Fitting a nanobody to a Caloramator sensory transduction regulator

How does a binder cover a surface that is both acidic and oily? This site on a sensory transduction regulator from Caloramator is mostly helical, with glutamates and aspartates lying beside methionine, leucine and phenylalanine. Burying a carboxylate strips away its water and calls for a polar partner, while hydrocarbon calls for a close fit.

Target sequence: MEIDAKALVLMKRENGVLQEELGSYEIEEGLNLVYKAYVEDGKVYLFLTTKDDVTDEEFTQIYDMYDIEKYSQMGYKVEEIDDEYNPMWCVELDFVDDHEEMQERLNDVILFHNDEMNRIYEEIR

Starting nanobody (VHH): DVQLQASGGGSVQAGGSLRLSCVASQNVESMAIVGWYRQVPGSQRERVALIIFDGIIYAGSVEGRFTISRDNAKNSIYLQMNNLKPEDSAVYYCRAAKKDSYWGQGTQVTVSS

All complexes here are computer models, and every binding outcome is predicted from them rather than measured. Numbering runs sequentially along each chain, without an antibody scheme. Each step makes a mutation in the template, meaning the best binder so far.

Step 1. R95->N changes a CDR3 arginine that forms salt bridges with target E104 and D108. The calculation strongly disfavors it. The model cannot place the asparagine variant reliably, and a short, neutral side chain probably cannot stand in for a cation spanning both acids.

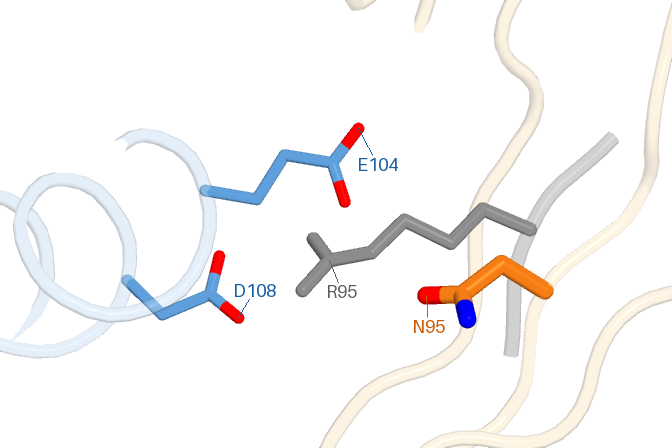
R95->N, with the old side chain in gray, the new one in orange, and target E104 and D108 in blue. Each close-up shows one of several predicted models, with close polar atoms joined by dashes; only those that persist from model to model count as bonds in the text.

Step 2. I52->Y replaces a CDR2 isoleucine resting against target F112. Predicted affinity is lower. The tyrosine only grazes target L111 and D115, and binder R47 loses its contact with L111, suggesting that the ring fits this hydrophobic patch poorly.

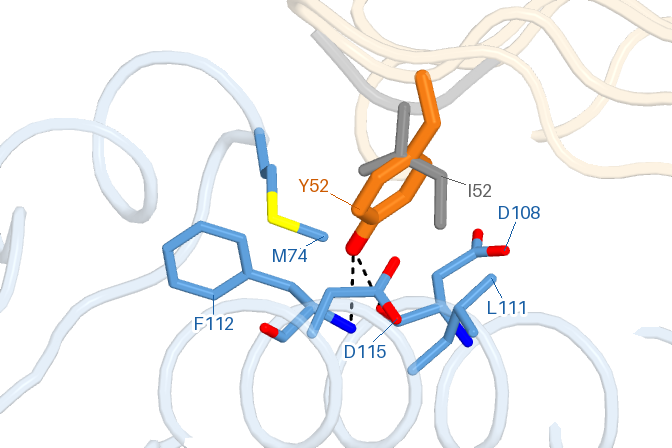
I52->Y beside target L111, F112 and D115.

Step 3. K99->N alters a CDR3 lysine that lies against target Y76 and R105 and uses its backbone to hydrogen-bond with M74 and R105. Predicted affinity is about the same, and the template stays. Asparagine keeps the backbone bonds and the Y76 contact, and adds a hydrogen bond to R105. The backbone may matter more here than the charge.

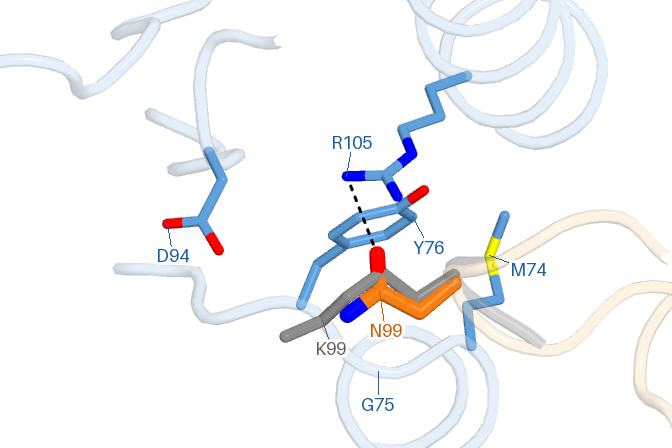
K99->N with target M74, Y76 and R105.

Step 4. R95->Y puts an aromatic ring in place of the arginine paired with target E104 and D108. This is expected to reduce affinity sharply. Tyrosine hydrogen-bonds to D108 alone, while binder Y37 and R47 lose their polar links to E104. A neutral donor appears to be a poor substitute for positive charge.

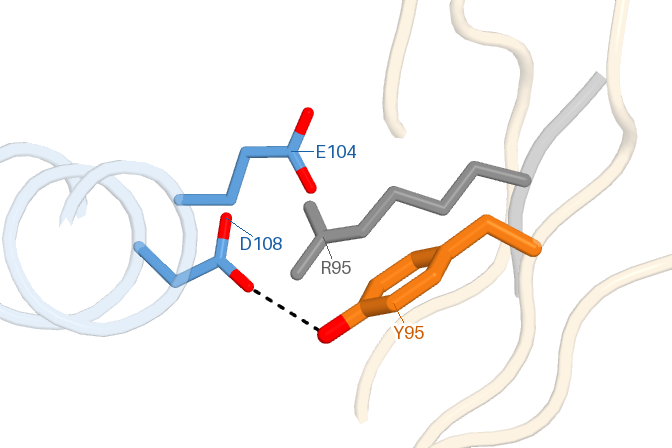
R95->Y facing target E104 and D108.

Step 5. D100->I removes a CDR3 aspartate that forms a salt bridge with target R105 but sits near the like charge of E101. The calculation disfavors the mutation. Isoleucine hardly engages either residue, and binder K99 no longer rests against R105. Losing the polar partnership likely outweighs any relief from repulsion.

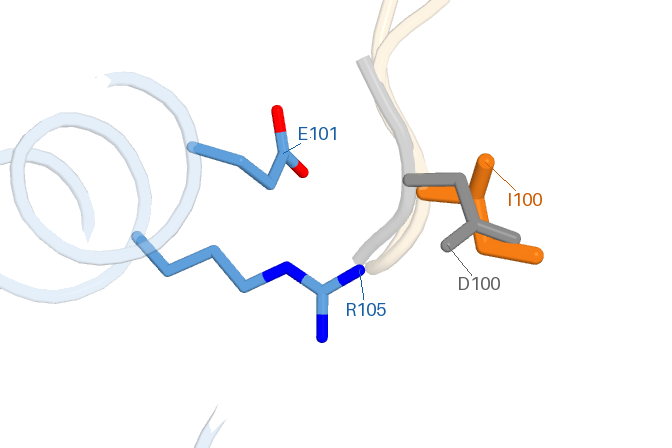
D100->I near target E101 and R105.

Step 6. D100->N turns the same aspartate, next to target E101 and R105, into its amide. The prediction is essentially unchanged, so the template keeps aspartate. Asparagine hydrogen-bonds to R105. Set beside the isoleucine result, this suggests that the position needs a polar partner for R105, though not necessarily a charged one.

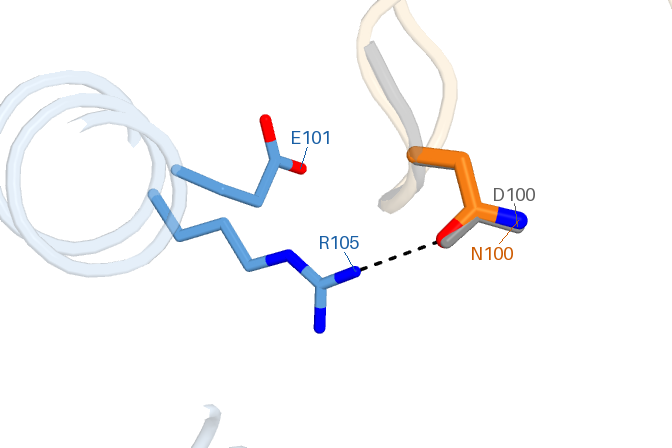
D100->N near target E101 and R105.

Step 7. L50->V shortens a CDR2 leucine that only brushes target L111. Predicted affinity is higher, and V50 enters the template. Valine makes just as little contact, but the interface shifts around it. Binder Q44 gains a hydrogen bond to target Q103, R47 a salt bridge to target E29, and I57 a contact with target D115, while binder Y37 and R47 lose interactions with target E104. The benefit may be indirect, since valine's own contacts do not explain it.

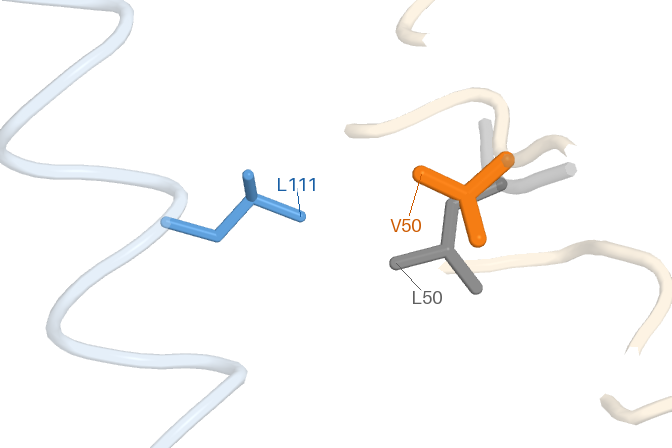
L50->V alongside target L111.

Step 8. F53->Q replaces a CDR2 phenylalanine nestled among target K70, Q73, M74 and F112. The mutation is expected to reduce affinity. Glutamine still reaches K70 and Q73, hydrogen-bonding to the latter, but gives up M74 and F112. The new bond apparently cannot repay the lost hydrophobic contact.

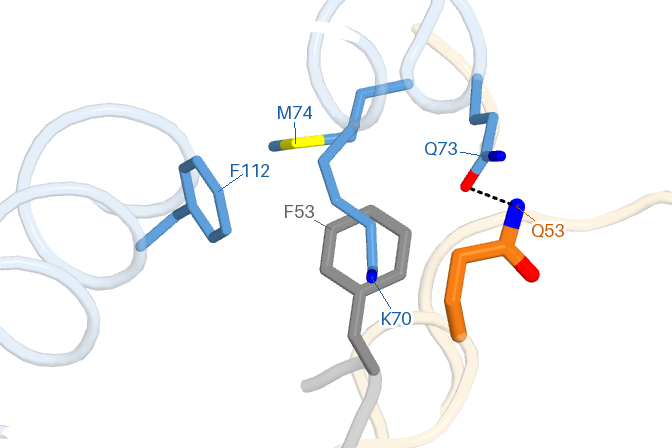
F53->Q among target K70, Q73, M74 and F112.

Step 9. A97->W enlarges a CDR3 alanine that scarcely reaches target D108. It is disfavored by the calculation. Tryptophan lies against target Y76 and R105 and hydrogen-bonds to the M74 backbone, yet binder R47 loses polar links to target E28 and E29, and binder I52 leaves target L111. Making room for the ring may displace other parts of the binder.

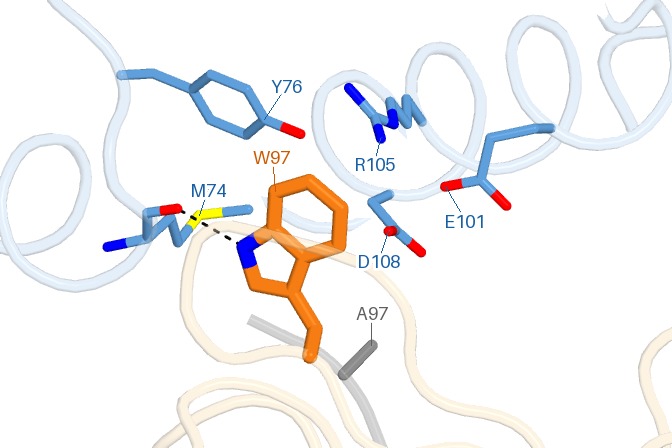
A97->W with target M74, Y76, R105 and D108.

Step 10. I52->L exchanges isoleucine, which in this template touches target L111 and F112, for its isomer. The calculation favors it, and L52 is carried forward. Leucine touches the same residues, so the contacts alone do not explain the gain. Branching farther from the backbone may give a closer fit.

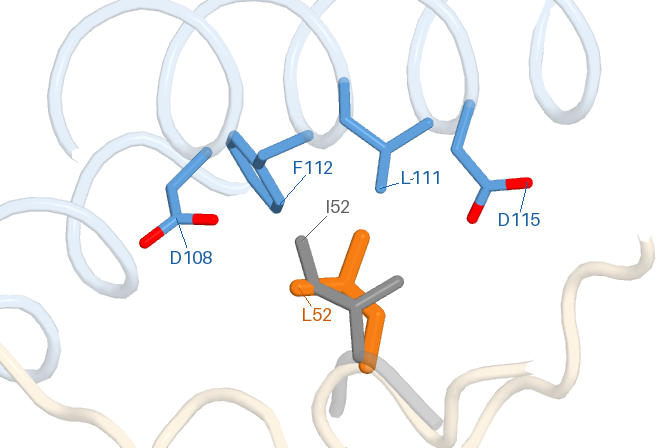
I52->L beside target L111, F112 and D115.

Step 11. L52->R swaps the leucine against target L111 and F112 for a cation. Predicted affinity falls. Arginine retains F112 and forms a salt bridge with target D115, but leaves L111, and binder I57 loses contact with both L111 and D115. The charge pair probably costs too much in nearby packing.

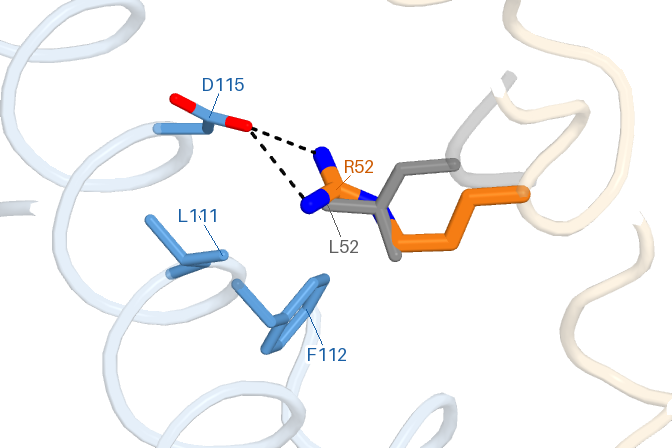
L52->R with target L111, F112 and D115.

Step 12. I57->H changes a CDR2 isoleucine lying against target L111 and D115. It is expected to enhance affinity, and H57 joins the template. Histidine keeps the L111 contact and hydrogen-bonds to D115, although binder R47 loses interactions with target E28 and L111. A polar ring plausibly suits this border between hydrocarbon and acid.

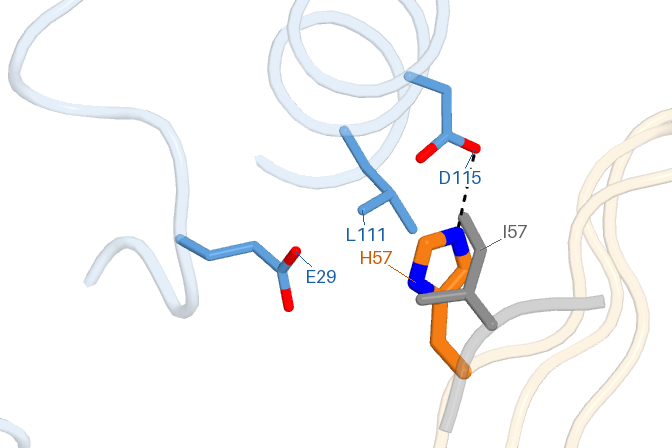
I57->H near target E29, L111 and D115.

Step 13. L52->R again replaces the leucine covering target L111 and F112, now with binder H57 nearby. Predicted affinity is much lower. Arginine touches both residues and pairs with target D115, while H57 loses L111. In both templates, then, arginine appears to disturb the packing of binder position 57.

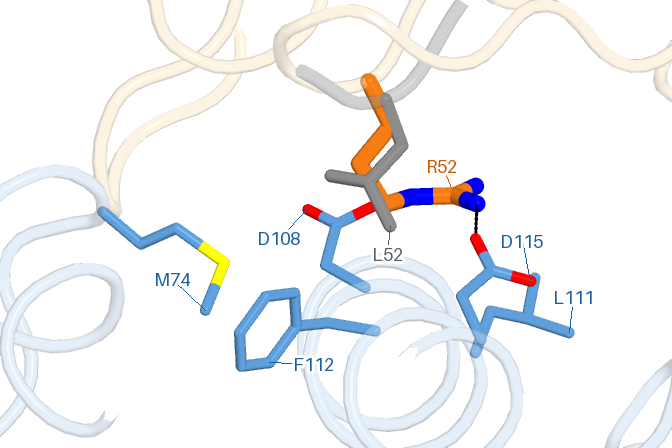
L52->R in the H57 template, with target L111, F112 and D115.

Step 14. I33->N makes a polar residue of the CDR1 isoleucine that leans on target D108. The calculation shows no clear preference, and I33 stays. Asparagine hydrogen-bonds to D108, and binder H57 gains a hydrogen bond to target E29. These bonds may only repay the cost of taking polar groups out of water.

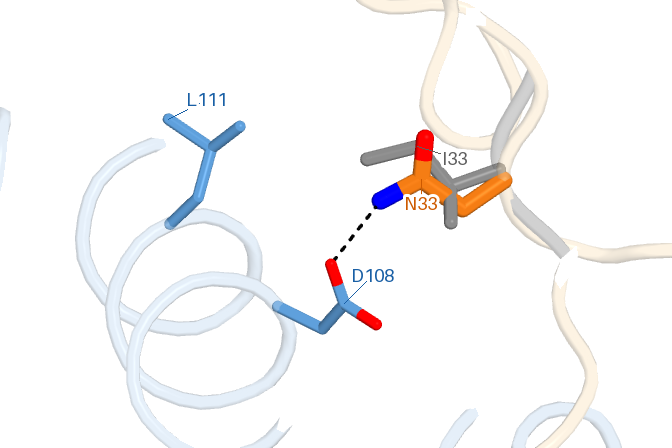
I33->N next to target D108 and L111.

Step 15. F53->V trims the ring that contacts target K70, Q73, M74 and F112 to a small hydrophobic side chain. The calculation disfavors this. Valine reaches K70 and M74 but misses Q73 and F112. Glutamine also lost F112, so the position seems to need enough size and nonpolar surface to span the patch.

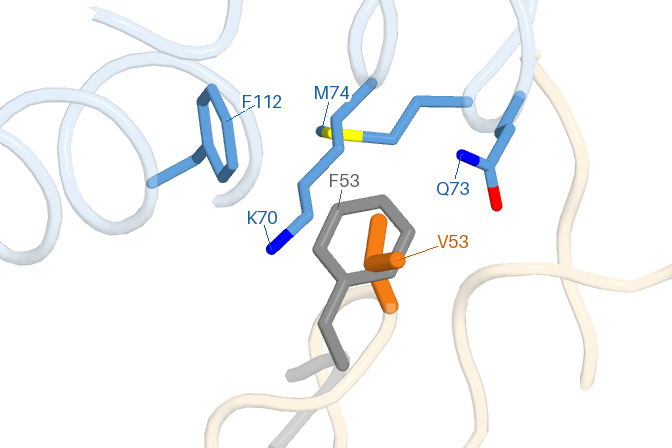
F53->V among target K70, Q73, M74 and F112.

Step 16. K98->R changes a CDR3 lysine that runs along target Q73 and M74. Predicted affinity holds roughly level, and the template keeps lysine. Arginine preserves those contacts and adds hydrogen bonds to the backbone of target S72 and Q73, perhaps merely replacing bonds to water.

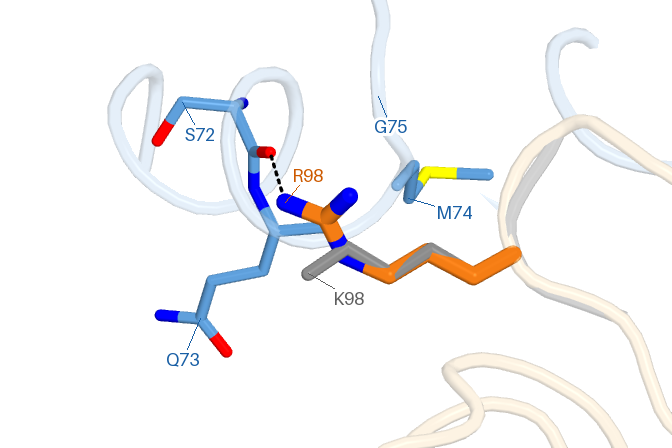
K98->R along target S72, Q73, M74 and G75.

Step 17. R95->N removes, from the current template, the arginine that rests on target E104 and forms salt bridges with E104 and D108. It is expected to reduce affinity. Asparagine finds no stable contact with the target. Binder Q44 and R45 gain contacts around target E100 and E104, but these apparently cannot replace the lost charge pairs.

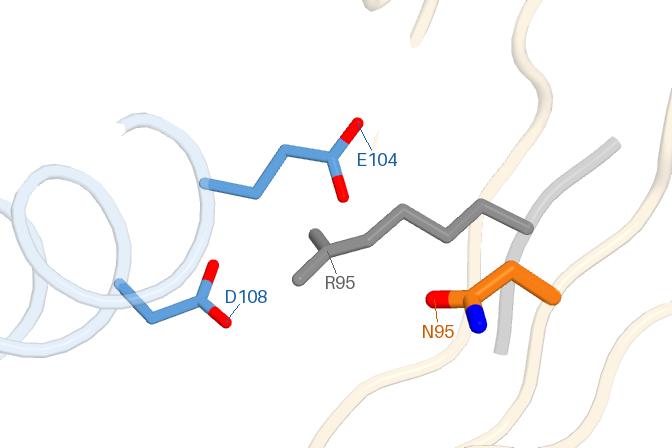
R95->N in the updated template, facing target E104 and D108.

The best design overall carries L50->V + I52->L + I57->H, all in CDR2. Its predicted affinity is far higher than that of the starting nanobody, and its interface is modelled with confidence.

Final sequence: DVQLQASGGGSVQAGGSLRLSCVASQNVESMAIVGWYRQVPGSQRERVAVILFDGIHYAGSVEGRFTISRDNAKNSIYLQMNNLKPEDSAVYYCRAAKKDSYWGQGTQVTVSS

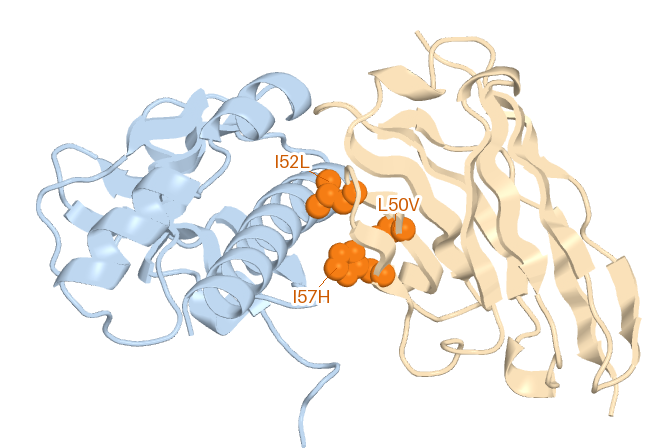
The final complex, with the target in pale blue, the binder in pale orange, and the side chains from L50->V + I52->L + I57->H as orange spheres.

For this target, the predictions favor a binder that pairs with the acids and fits closely over the hydrophobic patch beside them. They prefer arginine at binder position 95 for target E104 and D108, and phenylalanine at 53 to span target K70, Q73, M74 and F112. They also prefer leucine at 52 against target L111 and F112, histidine at 57 where L111 meets D115, and the smaller valine at 50.

Binder position 100 does best with a polar partner for target R105, while positions 33, 98 and 99 tolerate the alternatives tried without a clear gain. The calculations argue against a neutral residue at 95, loss of the ring at 53, tyrosine or arginine at 52, isoleucine at 100 and tryptophan at 97. An added hydrogen bond or salt bridge does not by itself raise predicted affinity, so each should be weighed against the packing it displaces.